The target is an ABM domain-containing protein from Pseudoalteromonas, and the binder is a nanobody of 122 residues.

Target sequence: MSTNYVEIATFKLANGVTEADFLEQNEHFMAYIKAQPGLLYRSVSKHADSGVYTDLVYWNTLDDAKRVQAAFEHEPVCQQFAALIDKDSLSLALTEVVAQTPCSE

Starting binder sequence: QVQLQESGGGLVQAGGSLRLSCAASGTTFLIKRTGWYRQAPGKERELVASITNRGSTNYADSVKGRFTISRDNAKNTVYLQMNSLKPEDTAVYYCAVRLAFRPDYEGEYHYWGQGTQVTVSS

A model of the two together, with the target as the first chain:
């Protein structure tokens, strides 16, 4: 039984990027991430008033999460997704899951 | 990955000026912050100045008012203008970059240059 990890990123979109632009590229990134070993669950939510997005990803193992983080340096789909994000606004935590309820469905 | 090349170091008299350059290549669009560090013989490496992607700057107290960090995004180059140089500014100066999309708890900087020597004579 492996220890699961959750990756939590918060960010705003880069200047001139609309939510429609972001969601379109997110579909490509979602297809990529769904194919990655160890993906358990992902959701992207938004706080409407501030325009801050939260990207929450559960991984089976720490190594699974780290492999995809490293992919931002070489995978075009990761880089295209990253280009839509205001990097100065980005905060990213990768933490060990110590308790959770099972996901429905 | 990112490679960094420093240039602009050299020998200068006290009171003089130098401009250091840090040219970045590779996945430069991932750079979140660039910093200049220095290390004098027998001392620990210390932060001199840093600049974010949007231009927010930070300086060590010992260089405030004398050094200015700036960025040319078109050239992927960060500069350190060093004015009113003192013998105690003598050190090897390193540039370093922090990448986006890495956990905040990782170290402050992910890639480092090889360094450029600055020597200030009295």
């Amino acid at each position: 039984m492996s220890t699961n990890y959750v990756e939590i990123a918060t960010f705003k979109l880069a200047n001139g990027v609309t939510e429609a632009d972001f969601l379109e590229q997110n579909e490509h990134f979602m297809a990529y991430i769904k194919a990655q070993p160890g993906l358990l669950y992902r959701s992207v939510s938004k706080h409407a008033d501030s325009g801050v997005y939260t990207d929450l990803v559960y991984w089976n193992t720490l190594d699974d999460a780290k492999r995809v983080q490293a992919a931002f340096e070489h995978e075009p789909v990761c880089q295209q997704f990253a280009a839509l994000i205001d990097k100065d606004s980005l905060s990213l935590a990768l933490t060990e899951v110590v308790a959770q309820t099972p996901c429905s469905e | 990955q990112v490679q960094l090349q420093e240039s602009g170091g050299g020998l200068v008299q006290a009171g003089g000026s130098l401009r250091l350059s840090c040219a970045a290549s590779g996945t430069t669009f991932l750079i979140k912050r660039t910093g200049w560090y220095r290390q004098a013989p027998g001392k620990e490496r210390e932060l001199v100045a840093s600049i974010t992607n949007r231009g927010s700057t930070n300086y060590a107290d010992s260089v405030k008012g004398r050094f200015t960090i700036s960025r040319d995004n078109a050239k992927n180059t960060v500069y350190l203008q060093m004015n009113s140089l003192k013998p105690e500014d003598t050190a090897v100066y390193y540039c370093a970059v922090r990448l986006a999309f890495r956990p905040d708890y990782e170290g402050e900087y992910h890639y480092w240059g090889q360094g450029t020597q600055v020597t200030v004579s009295s």

Every structure here is a model, and every verdict on binding comes from a computed score of the predicted interface, not from an experiment. Residues are numbered sequentially along each chain.

The site on the target mixes greasy and charged surface. F72, A82, I85, L90, L92 and L94 offer hydrophobic contact; E73, D86 and D88 are acidic; K66 and K87 are basic. In the starting model, the binder's CDR3 does much of the work. F101 sits against F72, A82, I85 and L90, P103 against Q69, L92 and L94, and D104 hydrogen-bonds with S91 and L92, while R102 forms a salt bridge with E73. From CDR1, L30 rests on F72 and E73, and K32 reaches K87 and the backbone of L90. From CDR2, R54 pairs with D86, and both N53 and R54 make backbone hydrogen bonds to D88. This starting design is the first baseline.

### Candidate 1: N53Q and R102I

For the variant carrying N53Q in CDR2 and R102I in CDR3, the predicted affinity shows a large loss, so the baseline stays. In the baseline, N53 makes a backbone hydrogen bond to the target's D88 and R102 a salt bridge with E73. The variant's own placement is too uncertain to read new contacts. Isoleucine has no charge to offer E73, which may contribute, but the pair cannot be separated.

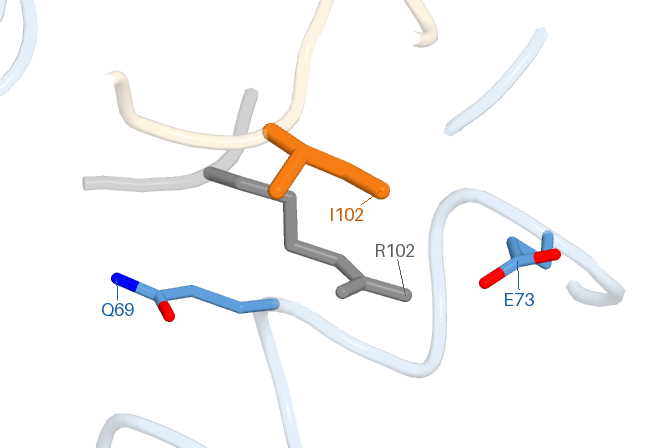
R102I, laid onto the earlier design's pose near target residues Q69 and E73, with the old side chain gray, the new one orange and the target blue. Throughout, dashed lines are the polar contacts of just the one model drawn; the text follows the consensus of the predictions, so the two can differ.

### Candidate 2: A100G and E106R

Applied to the baseline, A100G and E106R, both in CDR3, strongly disfavor binding in the prediction; the baseline is kept. A100 touches the target's K87, while E106 has no steady partner. The variant's pose is again unreliable. Glycine removes the small side chain that meets K87, a possible cost, though E106R also reverses a charge and either mutation could matter.

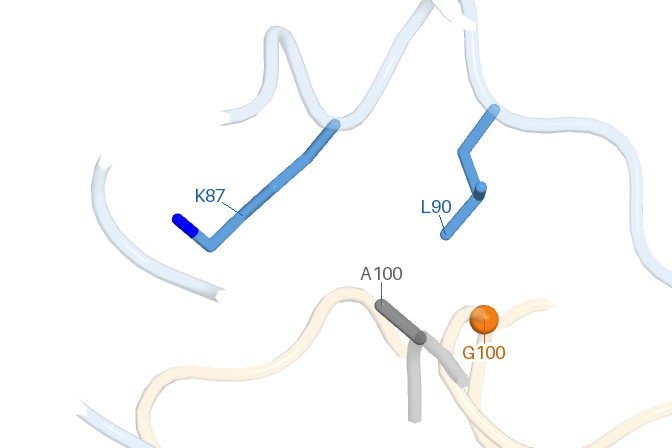
A100G beside target residues K87 and L90.

### Candidate 3: F29A and S56E

F29A in CDR1 with S56E in CDR2, compared with the baseline, is predicted to enhance affinity for the target, and the pair becomes the new baseline. F29 packs against the target's Q79 and makes a backbone hydrogen bond to K87; A29 keeps only a marginal contact with K87. Position 56 has no steady contact before or after. The listed contacts therefore do not explain the gain.

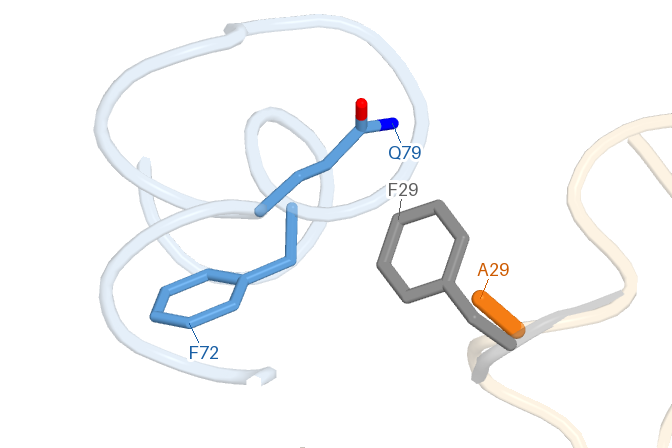
F29A beside target residues F72 and Q79.

### Candidate 4: F101M and R102V

The variant with F101M and R102V, neighbors in CDR3, is predicted to engage the target less strongly than the baseline does, and it is set aside. F101 lies against the target's F72, A82, I85, K87 and L90; M101 keeps F72, A82 and L90 but loses I85 and K87. V102 gives up the salt bridge with E73 for a faint contact with L92. The smaller contact set at 101 and the missing charge at 102 are both plausible causes.

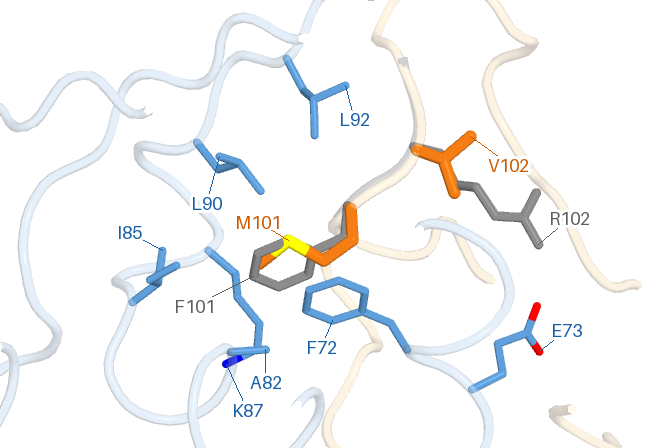
F101M and R102V among target residues F72, E73, A82, I85, K87, L90 and L92.

### Candidate 5: T52N and R102I

The predicted binding outcome for T52N in CDR2 and R102I in CDR3, with the baseline as the point of comparison, is a gain, and both mutations are carried forward. T52 only grazes the target's D88, whereas N52 packs against it, and neighboring N53 gains a further hydrogen bond to D88. I102 loses the salt bridge with E73, keeping slight contact with Q69 and L92, and P103 loses its contact with L92. Asparagine's polar side chain plausibly suits acidic D88. R102I also appears in candidate 1, so it is not harmful in every setting.

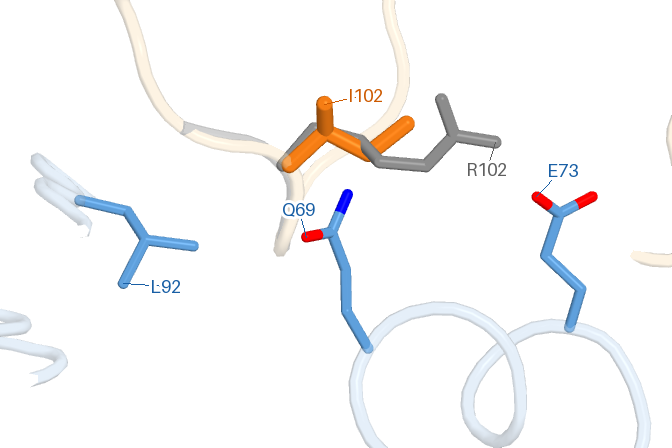
R102I beside target residues Q69, E73 and L92.

### Candidate 6: A29N and Y105D

Once A29N in CDR1 and Y105D in CDR3 are adopted, the binder is predicted to bind the target more tightly, and this version becomes the baseline. N29 has only marginal contact with the target's Q79 and K87, against K87 alone for A29. Y105 hydrogen-bonds to the backbone of L94; D105 has no steady contact. One bond is lost and little is visibly gained, so the contacts leave the improvement unexplained.

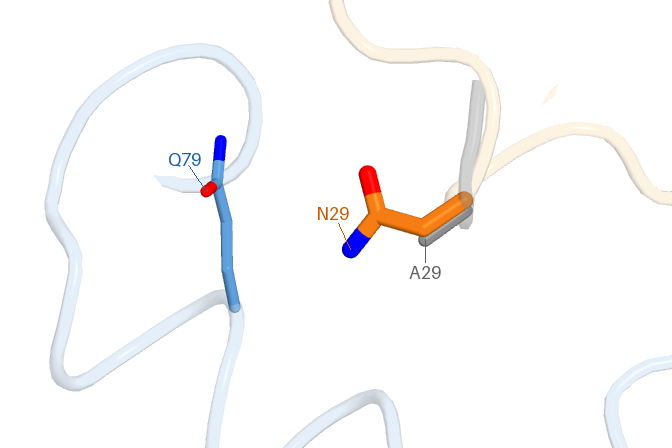
A29N beside target residue Q79.

### Candidate 7: T27R and D104Y

For the variant with T27R in CDR1 and D104Y in CDR3, the predicted affinity shows a large loss, and the baseline stands. R27 keeps T27's packing on the target's E73 and adds hydrogen bonds to the backbone of E73 and to Q79. D104, however, holds S91 and L92 through hydrogen bonds and packing, and Y104 keeps none of this. Losing that polar anchor is the likelier reason, though the mutations are not tested apart.

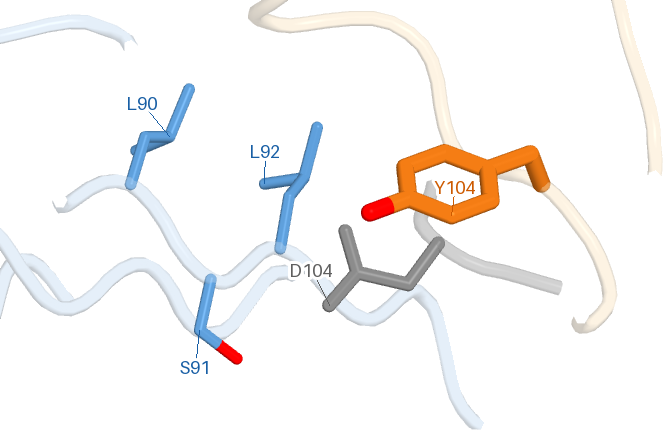
D104Y beside target residues L90, S91 and L92.

### Candidate 8: T27K and A100L

Applied to the baseline, T27K in CDR1 and A100L in CDR3 are predicted to disfavor binding by a large margin, so neither is kept. K27 still packs against the target's E73. L100 retains K87 and adds L90, and N53 picks up K87, but L30 loses F72, while L99 and Y111 both lose E73. Leucine's extra bulk at 100 may disturb the surrounding fit.

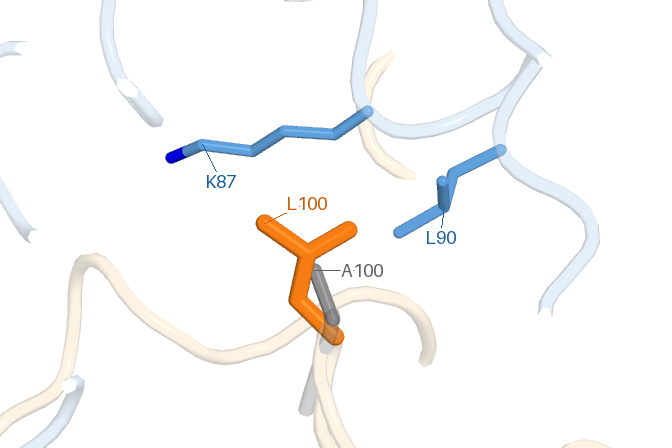
A100L beside target residues K87 and L90.

### Candidate 9: L30P and N53T

L30P in CDR1 with N53T in CDR2, compared with the baseline, is predicted to reduce affinity for the target greatly, and the baseline remains. L30 packs against the target's F72 and E73; N53 packs on D88 and hydrogen-bonds to it through both backbone and side chain. The variant's placement cannot be trusted, so what replaces these contacts is unknown. Proline is smaller and more rigid than leucine, which may hurt, but N53T could be equally responsible.

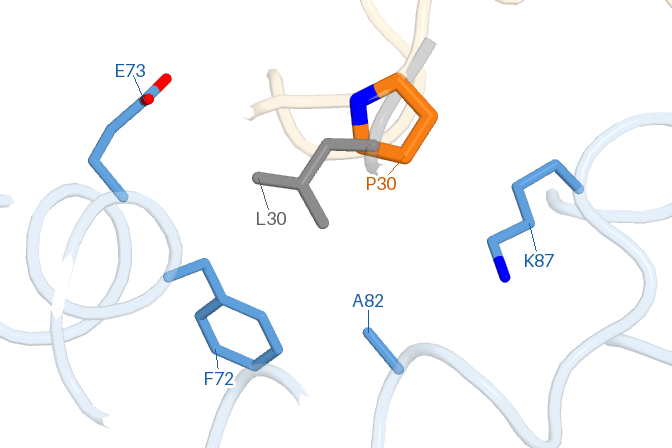
L30P among target residues F72, E73, A82 and K87.

### Candidate 10: N29V and L30F

The variant with N29V and L30F, adjacent in CDR1, is predicted to engage the target far less strongly than the baseline does, and it is dropped. V29 trades faint contacts with the target's Q79 and K87 for packing on A83. F30 keeps F72 and E73 and adds Q79 and A82. On paper the contacts increase, so they do not account for the loss.

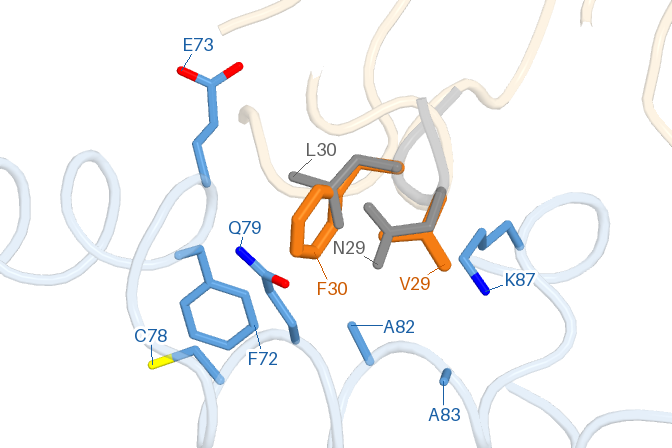
N29V and L30F among target residues F72, E73, C78, Q79, A82, A83 and K87.

### Candidate 11: I102L and P103R

The predicted binding outcome for I102L and P103R in CDR3, with the baseline as the point of comparison, is a large loss, and the baseline is unchanged. L102 still makes only slight contact, now with the target's Q69 as well as L92. P103 packs on Q69, L92 and L94; R103 keeps only L94 and comes close to K66. Two positive charges near each other probably repel.

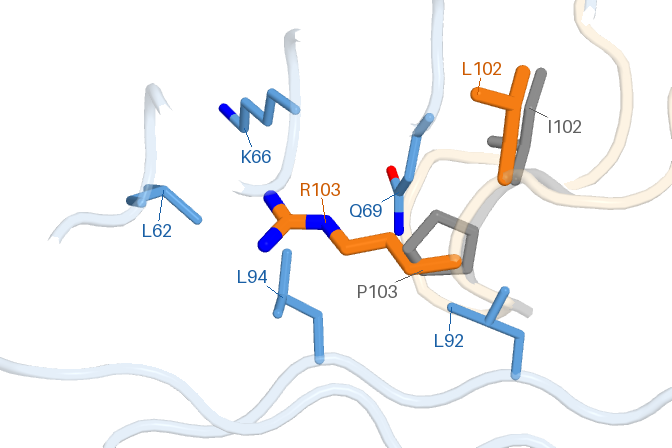
I102L and P103R among target residues L62, K66, Q69, L92 and L94.

### Candidate 12: N52D and P103T

With N52D in CDR2 and P103T in CDR3 in place, the binder is predicted to bind the target much more loosely, so the baseline holds. D52 still packs on the target's D88, but like charges now meet, a probable penalty, and N53 loses its side-chain hydrogen bond to D88. T103 keeps P103's contacts, adds A93 and makes hydrogen bonds with K66 and Q69. D104 gains a salt bridge with K66 but loses S91.

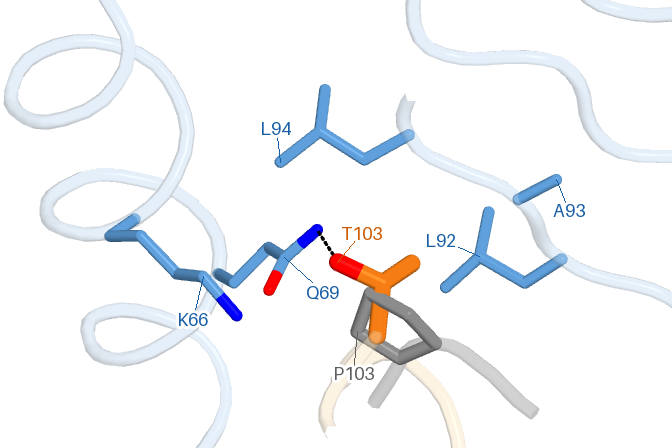
P103T among target residues K66, Q69, L92, A93 and L94.

### Candidate 13: L30R and N52L

For the variant with L30R in CDR1 and N52L in CDR2, the predicted affinity shows a large loss, and the baseline is retained. R30 forms a salt bridge with the target's E73 but gives up F72, and L52 barely meets D88. T27 gains a hydrogen bond to E73, while L99 and Y111 lose their packing there and N53 loses its side-chain bond to D88. Greasy leucine is probably a poor match for charged D88.

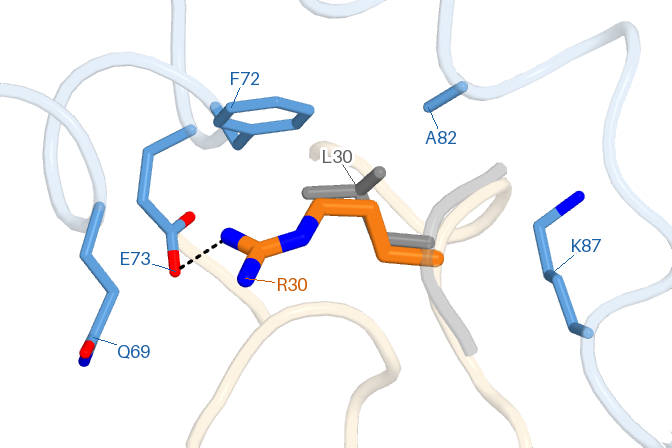
L30R among target residues Q69, F72, E73, A82 and K87.

### Candidate 14: D104Q and Y111H

Applied to the baseline, D104Q and Y111H, both in CDR3, are predicted to disfavor binding, and the baseline stays. Q104 keeps the backbone-to-backbone hydrogen bond with the target's L92 but loses the other bonds and packing at S91 and L92. H111 preserves Y111's hydrogen bond and packing with E73. P103 gains A93, while Q1 loses E73 and K32 loses K87. The weakened hold at 104 is the more visible change, and so the likelier cause.

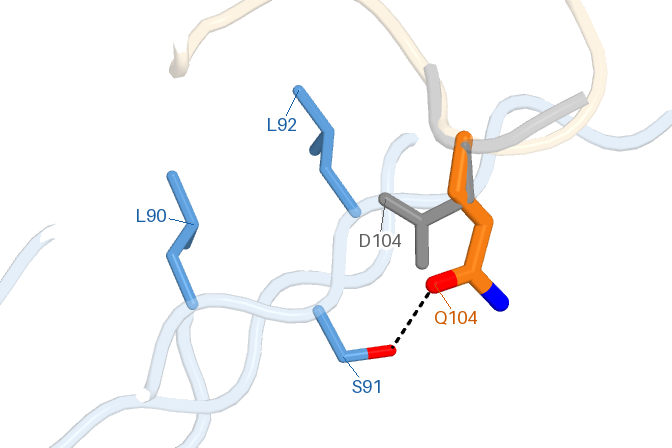
D104Q beside target residues L90, S91 and L92.

### Candidate 15: K32N and F101Y

K32N in CDR1 with F101Y in CDR3, compared with the baseline, is predicted to reduce affinity for the target by a large margin, and the baseline persists. K32 packs on the target's K87 and D88 and hydrogen-bonds to the backbone of L90; N32 keeps K87 and bonds to its backbone instead. Y101 loses K87 but gains a hydrogen bond to the backbone of A82. N53 loses its side-chain bond to D88. Removing lysine's positive charge near D88 may contribute.

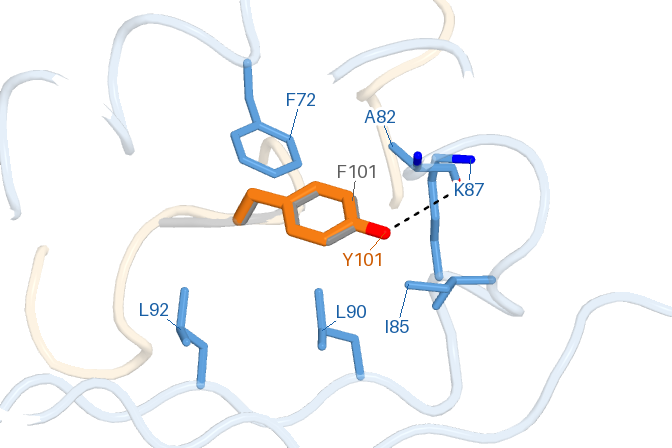
F101Y among target residues F72, A82, I85, K87, L90 and L92.

### Candidate 16: N29L and R54K

The variant with N29L in CDR1 and R54K in CDR2 is predicted to engage the target far less strongly than the baseline does, so the baseline is kept. N29 has only faint contacts with the target's Q79 and K87. R54 forms a salt bridge with D86, packs on D88 and makes a backbone hydrogen bond to it. The variant's pose is too uncertain to show what survives. Lysine keeps the positive charge, so charge alone does not explain the result.

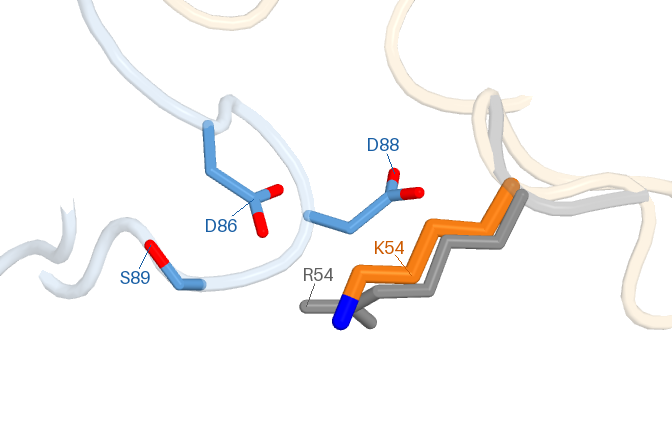
R54K, laid onto the earlier design's pose near target residues D86, D88 and S89.

### The final design

The best design is the baseline set by candidate 6. It differs from the start by F29N, T52N, S56E, R102I and Y105D, and is predicted to bind far better, though confidence in its modelled interface is only moderate.

Final binder sequence: QVQLQESGGGLVQAGGSLRLSCAASGTTNLIKRTGWYRQAPGKERELVASINNRGETNYADSVKGRFTISRDNAKNTVYLQMNSLKPEDTAVYYCAVRLAFIPDDEGEYHYWGQGTQVTVSS

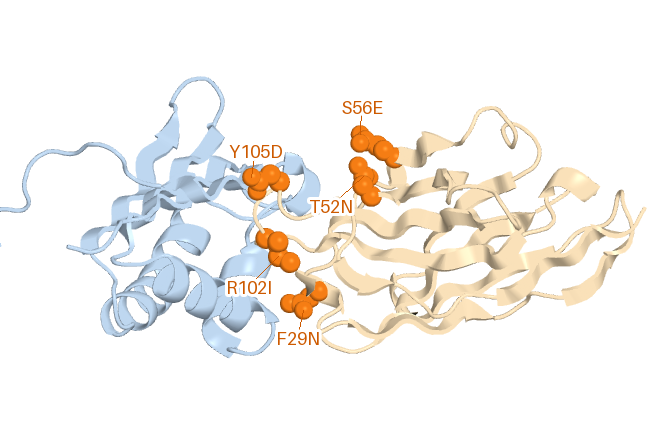
The whole final complex, with the target pale blue, the binder pale orange and the side chains that differ from the start as orange spheres.

### What this target wants from a binder

The predictions favor a greasy CDR3 core flanked by polar contacts. At 101, phenylalanine suits the patch formed by F72, A82, I85, K87 and L90; methionine and tyrosine both appear in losing pairs. At 103, proline is favored over arginine and threonine, and at 100 small alanine over glycine and leucine. D104 looks like a key anchor on S91 and L92, since both replacements lose most or all of its contacts.

Facing D88, asparagine is favored at 52 over threonine, aspartate and leucine, and at 53 over glutamine and threonine. R54 pairs with D86, and even lysine falls short there, though only alongside N29L. In CDR1, leucine is favored at 30 over proline, phenylalanine and arginine, while 29 seems to prefer small or polar residues to valine or leucine. K32 and Y111 are best left alone, on thinner evidence.

The R102 salt bridge with E73 appears dispensable in the right setting. Things to avoid are acidic residues beside D88, basic ones beside K66, and the assumption that more contacts mean a better predicted affinity. Because every candidate carries two mutations, these single-position lessons remain tentative.